A binder for this PqqD family protein from Bacillota faces a mixed chemical problem. The site combines greasy and charged side chains on helices, a stretch of strand, and acidic loops. Covering nonpolar surface is usually favorable, but burying a polar group costs energy unless it finds a partner.

The target sequence: MKYKLSSNLNISKTDDGGSIVLNSNDGQYYHLDQLTTNFLNLLIEGVSFEEFCKNISISYSVKLSQVMEDYKEILEKLQKLQILEVDK

The starting antibody Fv: VH: QVQLQQPGAELVRPGASVKLSCKASGYTSLFYQINWFKQRPDQGLEWIGRINILTGEQHYNQKFKDKAILTVDRSSSTAYMQLSSLTSEDSAVYYCTRRPGIREISRDFDYWGQGTSVTVSS VL: DVVMTQTPLSLPVSLGDQASISCRSSQTAAFNDGLTLLHWYLQKPGQSPKLLIYKASNRASGVPDRFSGSGSGTDFTLKISRVEAEDLGVYFCSQTLQIPPTFGGGTKLEIK

Folding the sequences together gives this model.
Amino acid sequence: MKYKLSSNLNISKTDDGGSIVLNSNDGQYYHLDQLTTNFLNLLIEGVSFEEFCKNISISYSVKLSQVMEDYKEILEKLQKLQILEVDK
Amino acid sequence: QVQLQQPGAELVRPGASVKLSCKASGYTSLFYQINWFKQRPDQGLEWIGRINILTGEQHYNQKFKDKAILTVDRSSSTAYMQLSSLTSEDSAVYYCTRRPGIREISRDFDYWGQGTSVTVSS
Amino acid sequence: DVVMTQTPLSLPVSLGDQASISCRSSQTAAFNDGLTLLHWYLQKPGQSPKLLIYKASNRASGVPDRFSGSGSGTDFTLKISRVEAEDLGVYFCSQTLQIPPTFGGGTKLEIK
């Protein structure tokens, strides 16, 4: 499954390694922390969800099932907030 | 419901160290940060630093870099702050607060522990 | 660090009075695109701070409409149109644009 940024976003990096995302369609501002920002960037660069989660599980010694559960929730939230879309 | 549990008080001697705990309950995700604040009587809050629960990555206010050490125990969902070489200047209430990984920019510090009162007695 | 200066430090009132608290930041609290990360908190004795106003002028959930925030750039004001007993305590402004996030020294709202 491939993902792309939704249209009409303005994304600015913050000093903490995260980002501020403005959706110009509804004027809503969101803060993504560094981990969420990295996840977003890697997904749009073509890294699969499963590959990302495996890398996190190995890098931080956290059970893969926990990582997948957490990042699935975050993936769903990014789509609900219209920050990320499935790319056909 | 999410709660951050802190011990109510710590009495310590000058020159000693103390390790303050902040236990998250009602929430099992590792996807958040714990921030720490110091408040002396009749003063504003000072940001000490933060720790990412998943990675253990720390970011300190330069003022506190040599005073505080932030750690985390993911298995118990508990963040810790160790304060060293205590003096009367370290007598304060110390709060922990939680930041989720994605948030609407409206409530940057919206979940607070009740605070731990540290008294450094001579 | 961004210095947050509140005035007055103490604000004695009678119940039902209007109250006004000023906050000045040493640097702009506005993000480059106009988002203002300036917030107001109320702290009652023995309690942690509670968010009242976020982004300069937006009331947090459950906050009565007698609280209003205004201002931009470096100058901000919190107003209470009719002070009630539950409003007594210490008010803080805070900026979260720059690291470290910083708070004002507080304004104690108290009975005359």
């Amino acid at each position: 499954m491939k993902y792309k940024l939704s249209s009409n976003l303005n994304i600015s990096k913050t000093d903490d390694g995260g980002s501020i995302v403005l959706n110009s369609n509804d004027g809503q501002y969101y803060h993504l922390d560094q981990l969420t920002t990295n996840f977003l960037n890697l997904l749009i660069e073509g890294v699969s969800f499963e590959e990302f989660c495996k890398n996190i599980s190995i890098s931080y010694s956290v059970k893969l099932s926990q990582v997948m559960e957490d990042y699935k929730e975050i993936l769903e939230k990014l789509q609900k907030l219209q920050i990320l879309e499935v790319d056909k | 419901q999410v709660q951050l549990q802190q011990p109510g008080a710590e009495l310590v001697r000058p020159g000693a160290s103390v390790k303050l705990s902040c236990k998250a309950s009602g929430y099992t995700s590792l996807f958040y940060q714990i921030n720490w604040f110091k408040q002396r009587p009749d003063q504003g809050l000072e940001w000490i630093g933060r720790i990412n629960i998943l990675t253990g990555e720390q970011h300190y206010n330069q003022k506190f870099k040599d005073k505080a050490i932030l750690t985390v125990d993911r298995s118990s969902s508990t963040a810790y702050m160790q304060l060293s070489s205590l003096t009367s200047e370290d007598s304060a209430v110390y709060y922990c607060t939680r930041r989720p990984g994605i948030r609407e920019i409206s409530r940057d510090f919206d979940y607070w522990g009740q605070g731990t009162s540290v008294t450094v007695s001579s | 660090d961004v210095v947050m200066t509140q005035t007055p430090l103490s604000l004695p009132v009678s119940l039902g009075d209007q109250a006004s608290i000023s906050c000045r930041s040493s640097q702009t609290a506005a993000f480059n695109d106009g988002l203002t990360l300036l917030h107001w908190y109320l702290q009652k004795p023995g309690q942690s701070p509670k968010l009242l106003i976020y982004k300069a002028s937006n009331r947090a959930s459950g906050v009565p409409d007698r609280f209003s925030g205004s201002g931009s750039g470096t100058d901000f004001t919190l107003k209470i149109s009719r002070v009630e007993a539950e409003d007594l305590g210490v008010y803080f402004c805070s900026q979260t644009l720059q690291i470290p996030p910083t708070f004002g020294g507080g304004t104690k709202l108290e009975i005359k």

Every structure and outcome here is a computational prediction, so nothing said about binding has been measured. Binder residues are marked HC (heavy chain) or LC (light chain), and unmarked residues belong to the target. Numbering is sequential along each chain. Each mutant is made from, and compared with, the best design so far, called the working design.

## Mutant 1

What follows from changing R to Y at HC position 50, I to N at HC position 102 and I to F at LC position 99? The mutant is about level by the score and is not kept. HC Y50 loses the arginine's hydrogen bond to the D16 backbone, and LC F99 contacts D16 but no longer D15. In CDR-H3, HC N102 trades packing against T36, I74, K77 and L78 for a hydrogen bond to T36. New contacts between CDR-H1 and both Q66 and D70 may offset the losses.

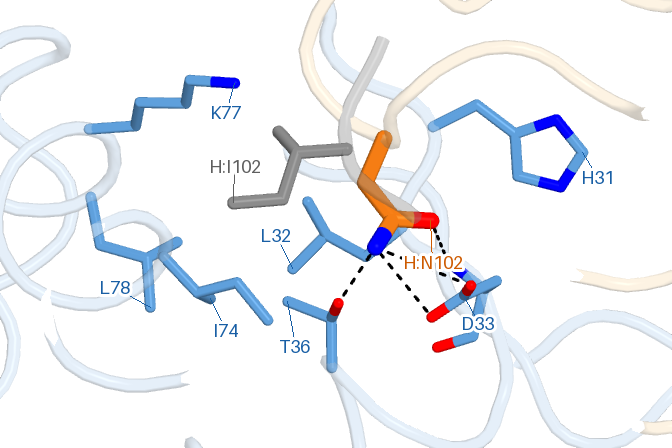
I to N at HC position 102 near T36, I74, K77 and L78, with the old side chain gray, the new one orange and target residues blue. Dashes in these pictures mark polar contacts in a single prediction; the text counts only contacts that most of the models share.

## Mutant 2

What does I to S at LC position 99, in CDR-L3, do? The result is superior by the score and becomes the working design. The isoleucine lies against D15 and D16, whereas the serine version makes a backbone hydrogen bond to D15. A small polar residue probably suits this acidic loop better than a greasy one.

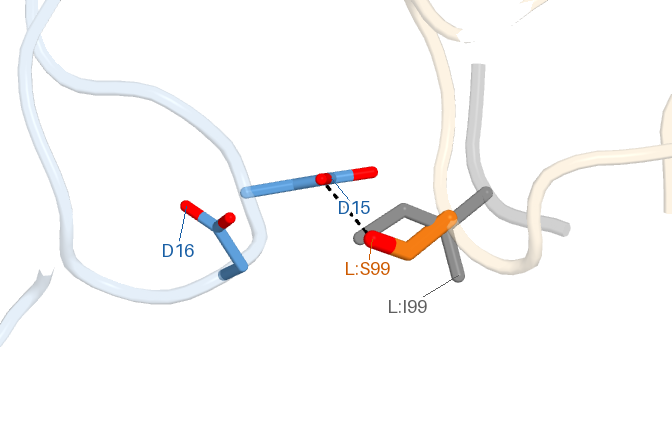
I to S at LC position 99, beside D15 and D16.

## Mutant 3

How does the design respond to S to K at HC position 29, L to K at HC position 54 and I to E at HC position 102? It is far inferior by the score and is dropped. No reliable binding arrangement is predicted, so only the old contacts offer clues. HC S29 grazes D70 and E73, HC L54 rests on V62 and Y71, and HC I102 sits among L32, T36, I74, K77 and L78. Charges at the latter two, largely nonpolar spots are plausible culprits.

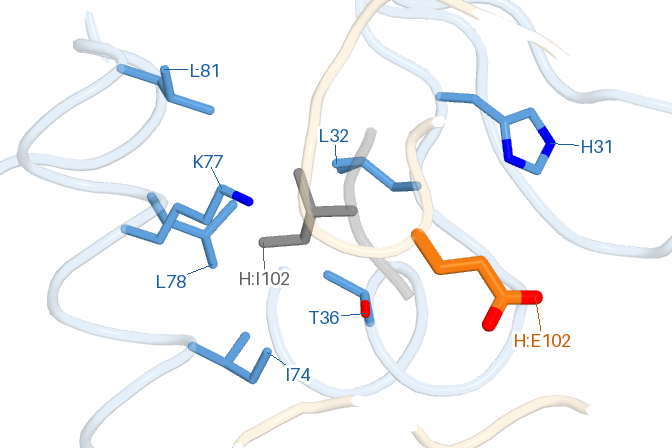
I to E at HC position 102, laid onto the working design's pose near L32, I74, K77 and L78.

## Mutant 4

What happens with R to P at HC position 103? By the score this mutant is far inferior, and the arginine stays. HC R103 pairs its backbone with that of H31. Proline, which has no backbone NH, loses that pairing and lies against L32, T36, L78 and L81 instead. The neighboring backbone bond from HC G101 to D33 also goes, suggesting that CDR-H3 has shifted out of register.

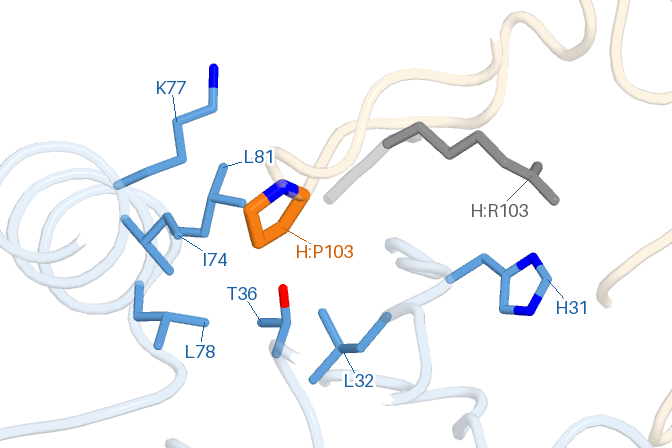
R to P at HC position 103, with H31, L32, T36, L78 and L81.

## Mutant 5

What comes of F to Y at HC position 31 with I to L at HC position 102? The pair is far superior by the score, and both changes enter the working design. In CDR-H1, HC Y31 keeps the ring's contacts with L35, Y71 and I74, adds D70, and hydrogen bonds to T36 through both its side chain and its backbone. HC L102 leaves T36, reaches L81 and makes a backbone hydrogen bond to K77. Better polar pairing or a better nonpolar fit could each explain the gain.

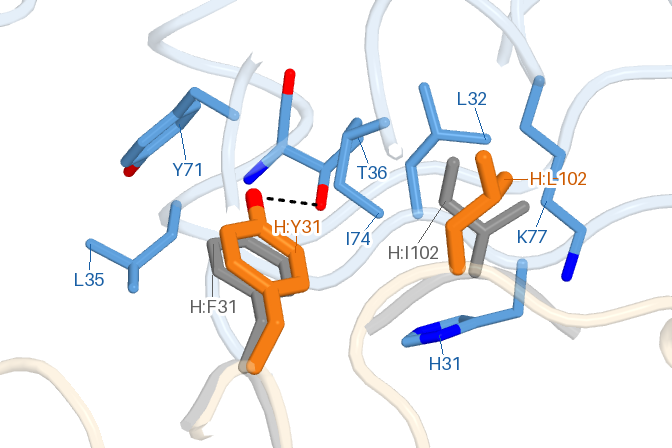
F to Y at HC position 31 and I to L at HC position 102, near L32, T36, Y71, I74 and K77.

## Mutant 6

Where do S to N at HC position 29, L to Y at LC position 35 and L to W at LC position 37 lead? They give a mutant that is far inferior by the score and is set aside. HC N29 touches D70 but loses the serine's hydrogen bond to it. In CDR-L1, LC Y35 keeps Y29 and gives up I20, which LC W37 now covers. The bonds from HC Y31 to T36 vanish too, so the larger residues may disturb how the whole binder sits.

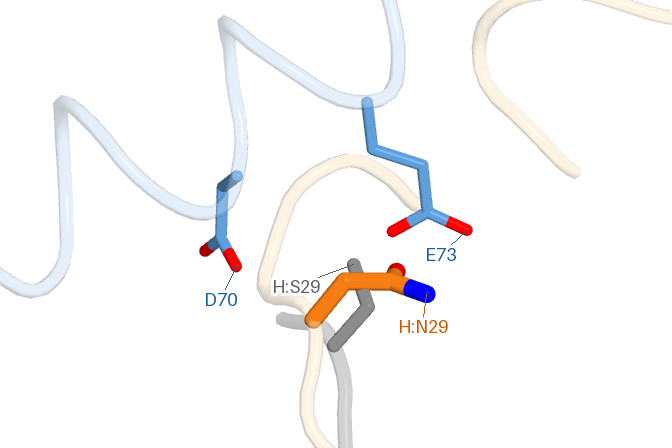
S to N at HC position 29, beside D70 and E73.

## Mutant 7

What is the effect of Q to N at LC position 98? The shorter amide is far inferior by the score and is discarded. Either residue only brushes D15, so local contacts do not explain the result. Farther away, HC S29 loses its bond to D70 and HC Y31 its bonds to T36, which suggests an indirect effect.

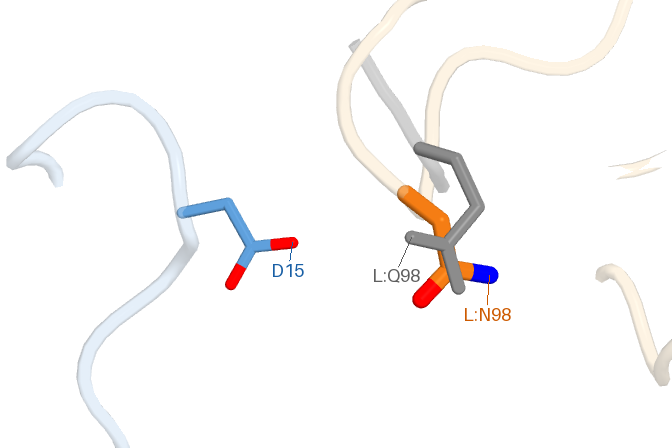
Q to N at LC position 98, beside D15.

## Mutant 8

How does Q to L at HC position 33 fare? It proves far inferior by the score, so the glutamine remains. Both side chains make only marginal contact with the target's D33. Yet HC E57 leaves Y60, HC I105 leaves I20 and LC S99 loses its bond to D15. The glutamine may help position the binding loops, although the contacts cannot establish this.

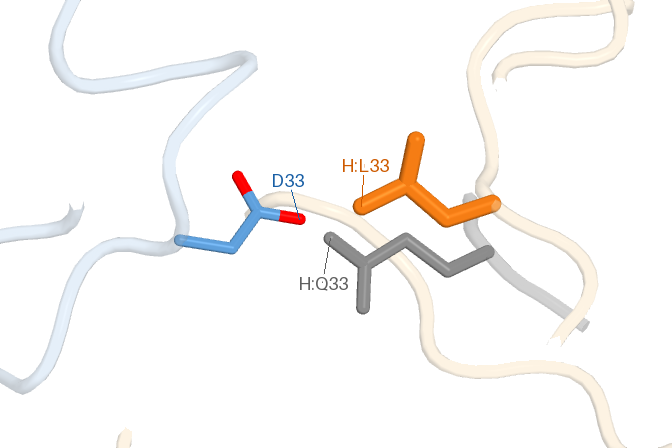
Q to L at HC position 33, beside the target's D33.

## Mutant 9

What results from Y to L at HC position 31, T to F at HC position 55 and L to P at HC position 102? The combination is far inferior by the score and goes no further. The prediction finds no dependable pose. The changes remove the tyrosine's bonds to T36, put a large ring where HC T55 meets L35 and Y60, and replace the leucine lying between L32 and I74. Proline could distort CDR-H3, but no one change can be blamed.

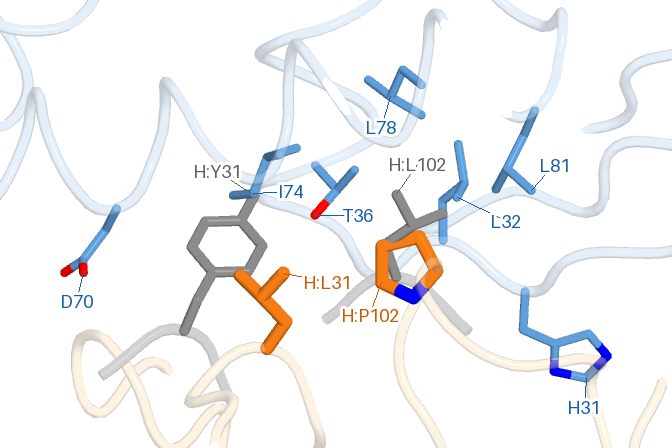
Y to L at HC position 31 and L to P at HC position 102, near L32, T36, D70, I74 and L78.

## Mutant 10

What about Y to L at HC position 31, G to A at HC position 101 and I to A at HC position 105? This mutant is superior by the score, and all three changes pass into the working design. HC L31 still lies against D70, Y71 and I74, while giving up L35 and the bonds to T36, so those bonds are evidently dispensable here. HC A101 keeps the backbone pairing with D33. HC A105 keeps its pairing with Y29, leaving I20 and picking up Y30. Small side chains may let CDR-H3 settle along the strand, though the credit cannot be divided.

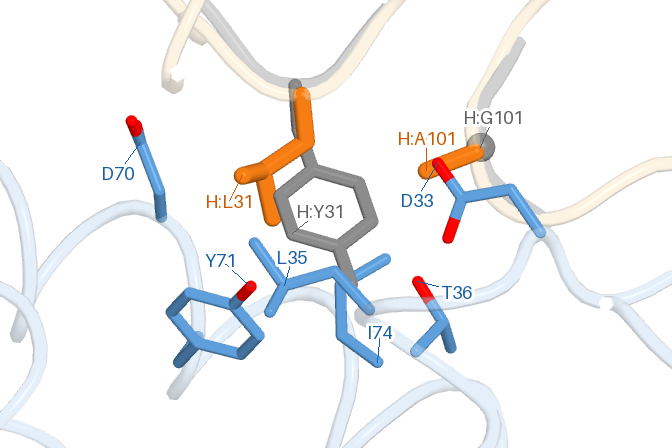
Y to L at HC position 31 and G to A at HC position 101, near D33, T36, D70, Y71 and I74.

## Mutant 11

What do A to K at HC position 101 and L to T at HC position 102 bring? By the score the mutant is far inferior, and neither change is retained. HC K101 loses the backbone pairing with D33, and HC R103 loses its own with H31. HC T102 only skims T36 and K77, where leucine packs against L32, I74, K77 and L78. The loop appears to lose both its alignment and its nonpolar anchor.

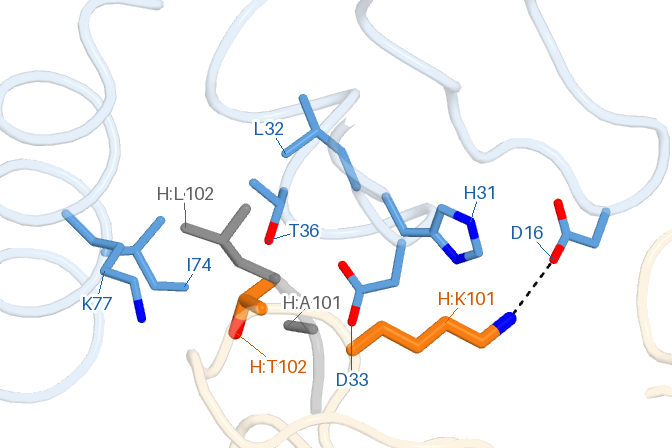
A to K at HC position 101 and L to T at HC position 102, near H31, D33, T36 and K77.

## Mutant 12

How do S to T at HC position 29 and L to F at HC position 54 compare? They are roughly even with the working design by the score and are not adopted. HC T29 hydrogen bonds to D70, which the serine now hardly reaches. In CDR-H2, HC F54 extends the leucine's contacts with I56 and V62 to L35, Y60, V67 and Y71. This patch seems to have room for a ring, but more contact brings no clear predicted benefit.

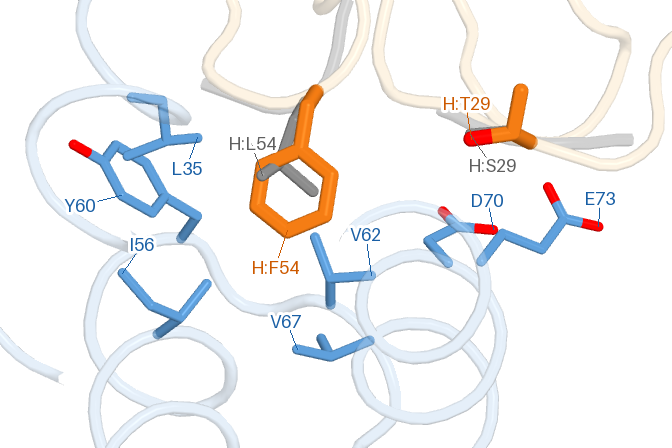
S to T at HC position 29 and L to F at HC position 54, near I56, Y60, V62 and D70.

## Mutant 13

What follows S to D at HC position 29, L to V at HC position 31 and L to Y at HC position 102? The outcome is far inferior by the score, leaving the working design as it is. HC D29 sits against D70 and near the like charge of E73. HC V31 keeps the leucine's partners, but HC Y102 holds only K77, losing L32, I74 and L78. Charge repulsion and lost nonpolar packing are both likely contributors.

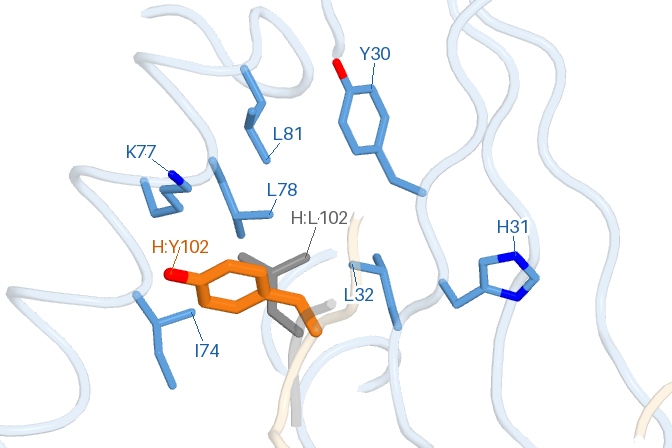
L to Y at HC position 102, with L32, I74, K77 and L78.

## Mutant 14

What happens with L to Y at HC position 30 and N to K at LC position 32? The score rates this about equal, so it is not carried forward. HC Y30 keeps the contact with Q66 and the backbone bond to D70, and adds V62. LC K32 hydrogen bonds to S12, where the asparagine bonds to Y29. These look like even exchanges at the rim of the site.

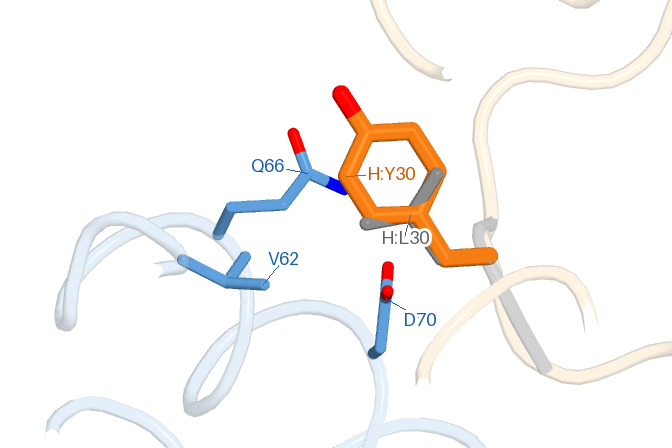
L to Y at HC position 30, with V62, Q66 and D70.

## Mutant 15

How does the design take R to N at HC position 103 and G to R at LC position 34? It is inferior by the score, and both changes are dropped. HC N103 preserves the backbone pairing with H31 but not the arginine's packing against it. LC R34, like the glycine, scarcely reaches Y29, while LC F31 and LC N32 stop packing there. A new salt bridge from HC R107 to D16 apparently fails to compensate.

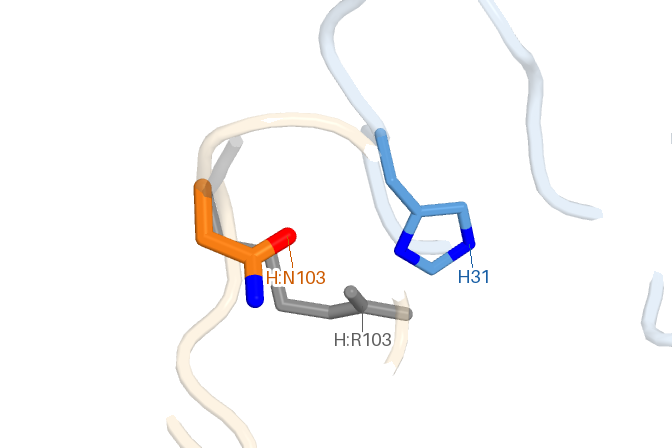
R to N at HC position 103, beside H31.

## Mutant 16

What comes of L to F at both HC position 31 and HC position 102? The two rings are inferior by the score, so the leucines stay. HC F31 meets the same D70, Y71 and I74. HC F102 gains Y30, L81 and I83 but loses I74. Fit against I74 may matter more than total coverage, though the two changes are not separated.

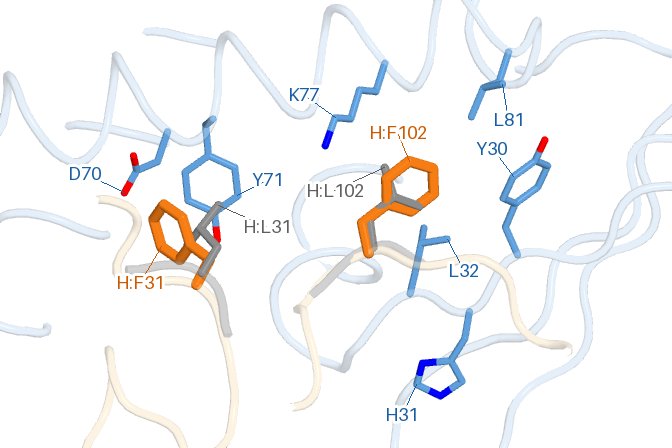
L to F at HC positions 31 and 102, near L32, D70, Y71, K77 and L81.

## Mutant 17

What does L to R at HC position 102 do alone? It is far inferior by the score and is not kept. Arginine contacts T36 and I74 but abandons L32, K77 and L78, and the backbone bond from HC A101 to D33 breaks. A long, positive side chain probably sits poorly in a nonpolar pocket edged by the positive K77.

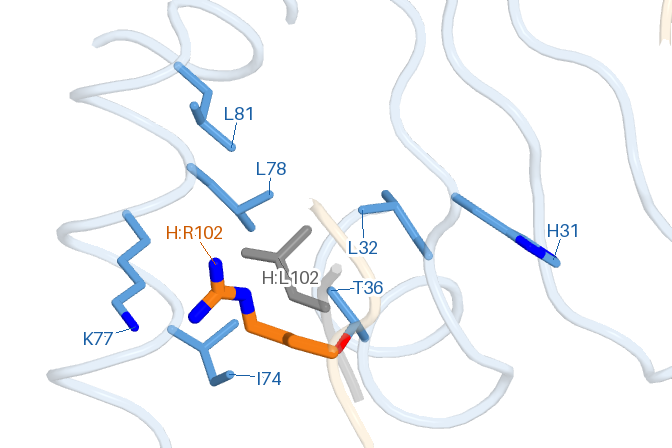
L to R at HC position 102, with L32, T36, I74, K77 and L78.

## Mutant 18

What is the effect of A to Y at HC position 101? Tyrosine is inferior by the score, and alanine remains. The backbone pairing with D33 survives, but the ring adds no packing, and neighboring HC L102 loses L78. The extra bulk may nudge that leucine from its seat.

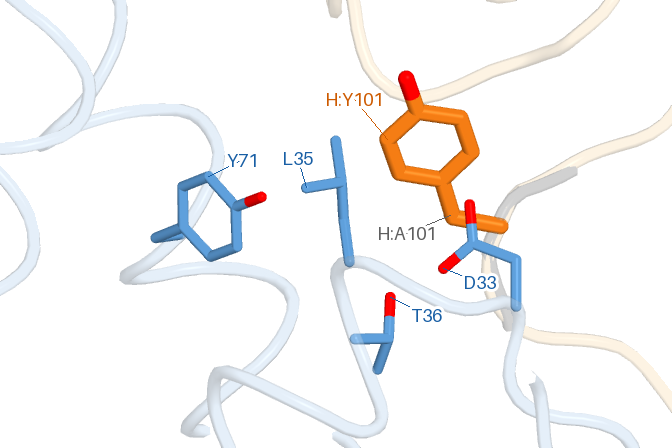
A to Y at HC position 101, with D33, L35, T36 and Y71.

## The resulting design

Mutant 10 is the best overall, far superior to the start by the score and with a confidently predicted interface. It carries LC S99 together with HC L31, HC A101, HC L102 and HC A105.

Its sequence: VH: QVQLQQPGAELVRPGASVKLSCKASGYTSLLYQINWFKQRPDQGLEWIGRINILTGEQHYNQKFKDKAILTVDRSSSTAYMQLSSLTSEDSAVYYCTRRPALREASRDFDYWGQGTSVTVSS VL: DVVMTQTPLSLPVSLGDQASISCRSSQTAAFNDGLTLLHWYLQKPGQSPKLLIYKASNRASGVPDRFSGSGSGTDFTLKISRVEAEDLGVYFCSQTLQSPPTFGGGTKLEIK

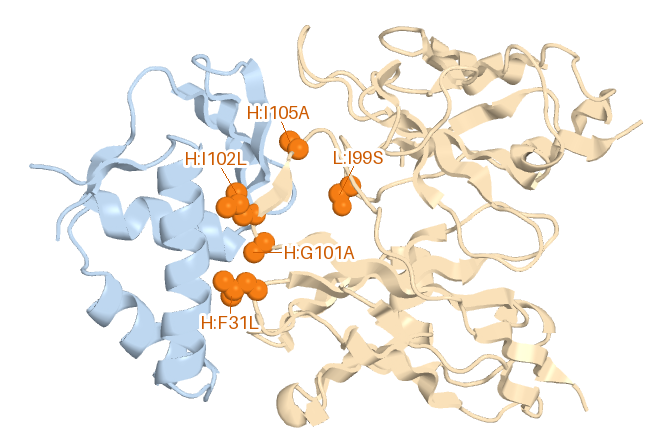
The whole final complex, with the target pale blue, the binder pale orange and the side chains that differ from the start as orange spheres.

The predictions favor a CDR-H3 that pairs backbone to backbone with the target, joining HC positions 101, 103 and 105 to D33, H31 and Y29. The preferred design has alanines at HC 101 and HC 105, with arginine between them at HC 103. At HC 102 it has leucine, filling the pocket of L32, I74, K77 and L78. Asparagine there ties in one combination, but every mutant with a charge, ring, threonine or proline there is inferior, with only arginine tested alone.

Around this core, the predictions favor leucine at HC 31 against D70, Y71 and I74, a nonpolar residue at HC 54 near I56 and V62, and serine at LC 99 beside D15. LC F31 and LC L35 cover I20 and Y29. The predictions argue against bulk at HC 101, proline at HC 103 and, less certainly, an acid near D70 and E73. They also favor keeping HC Q33 and LC Q98, which matter despite hardly touching the target.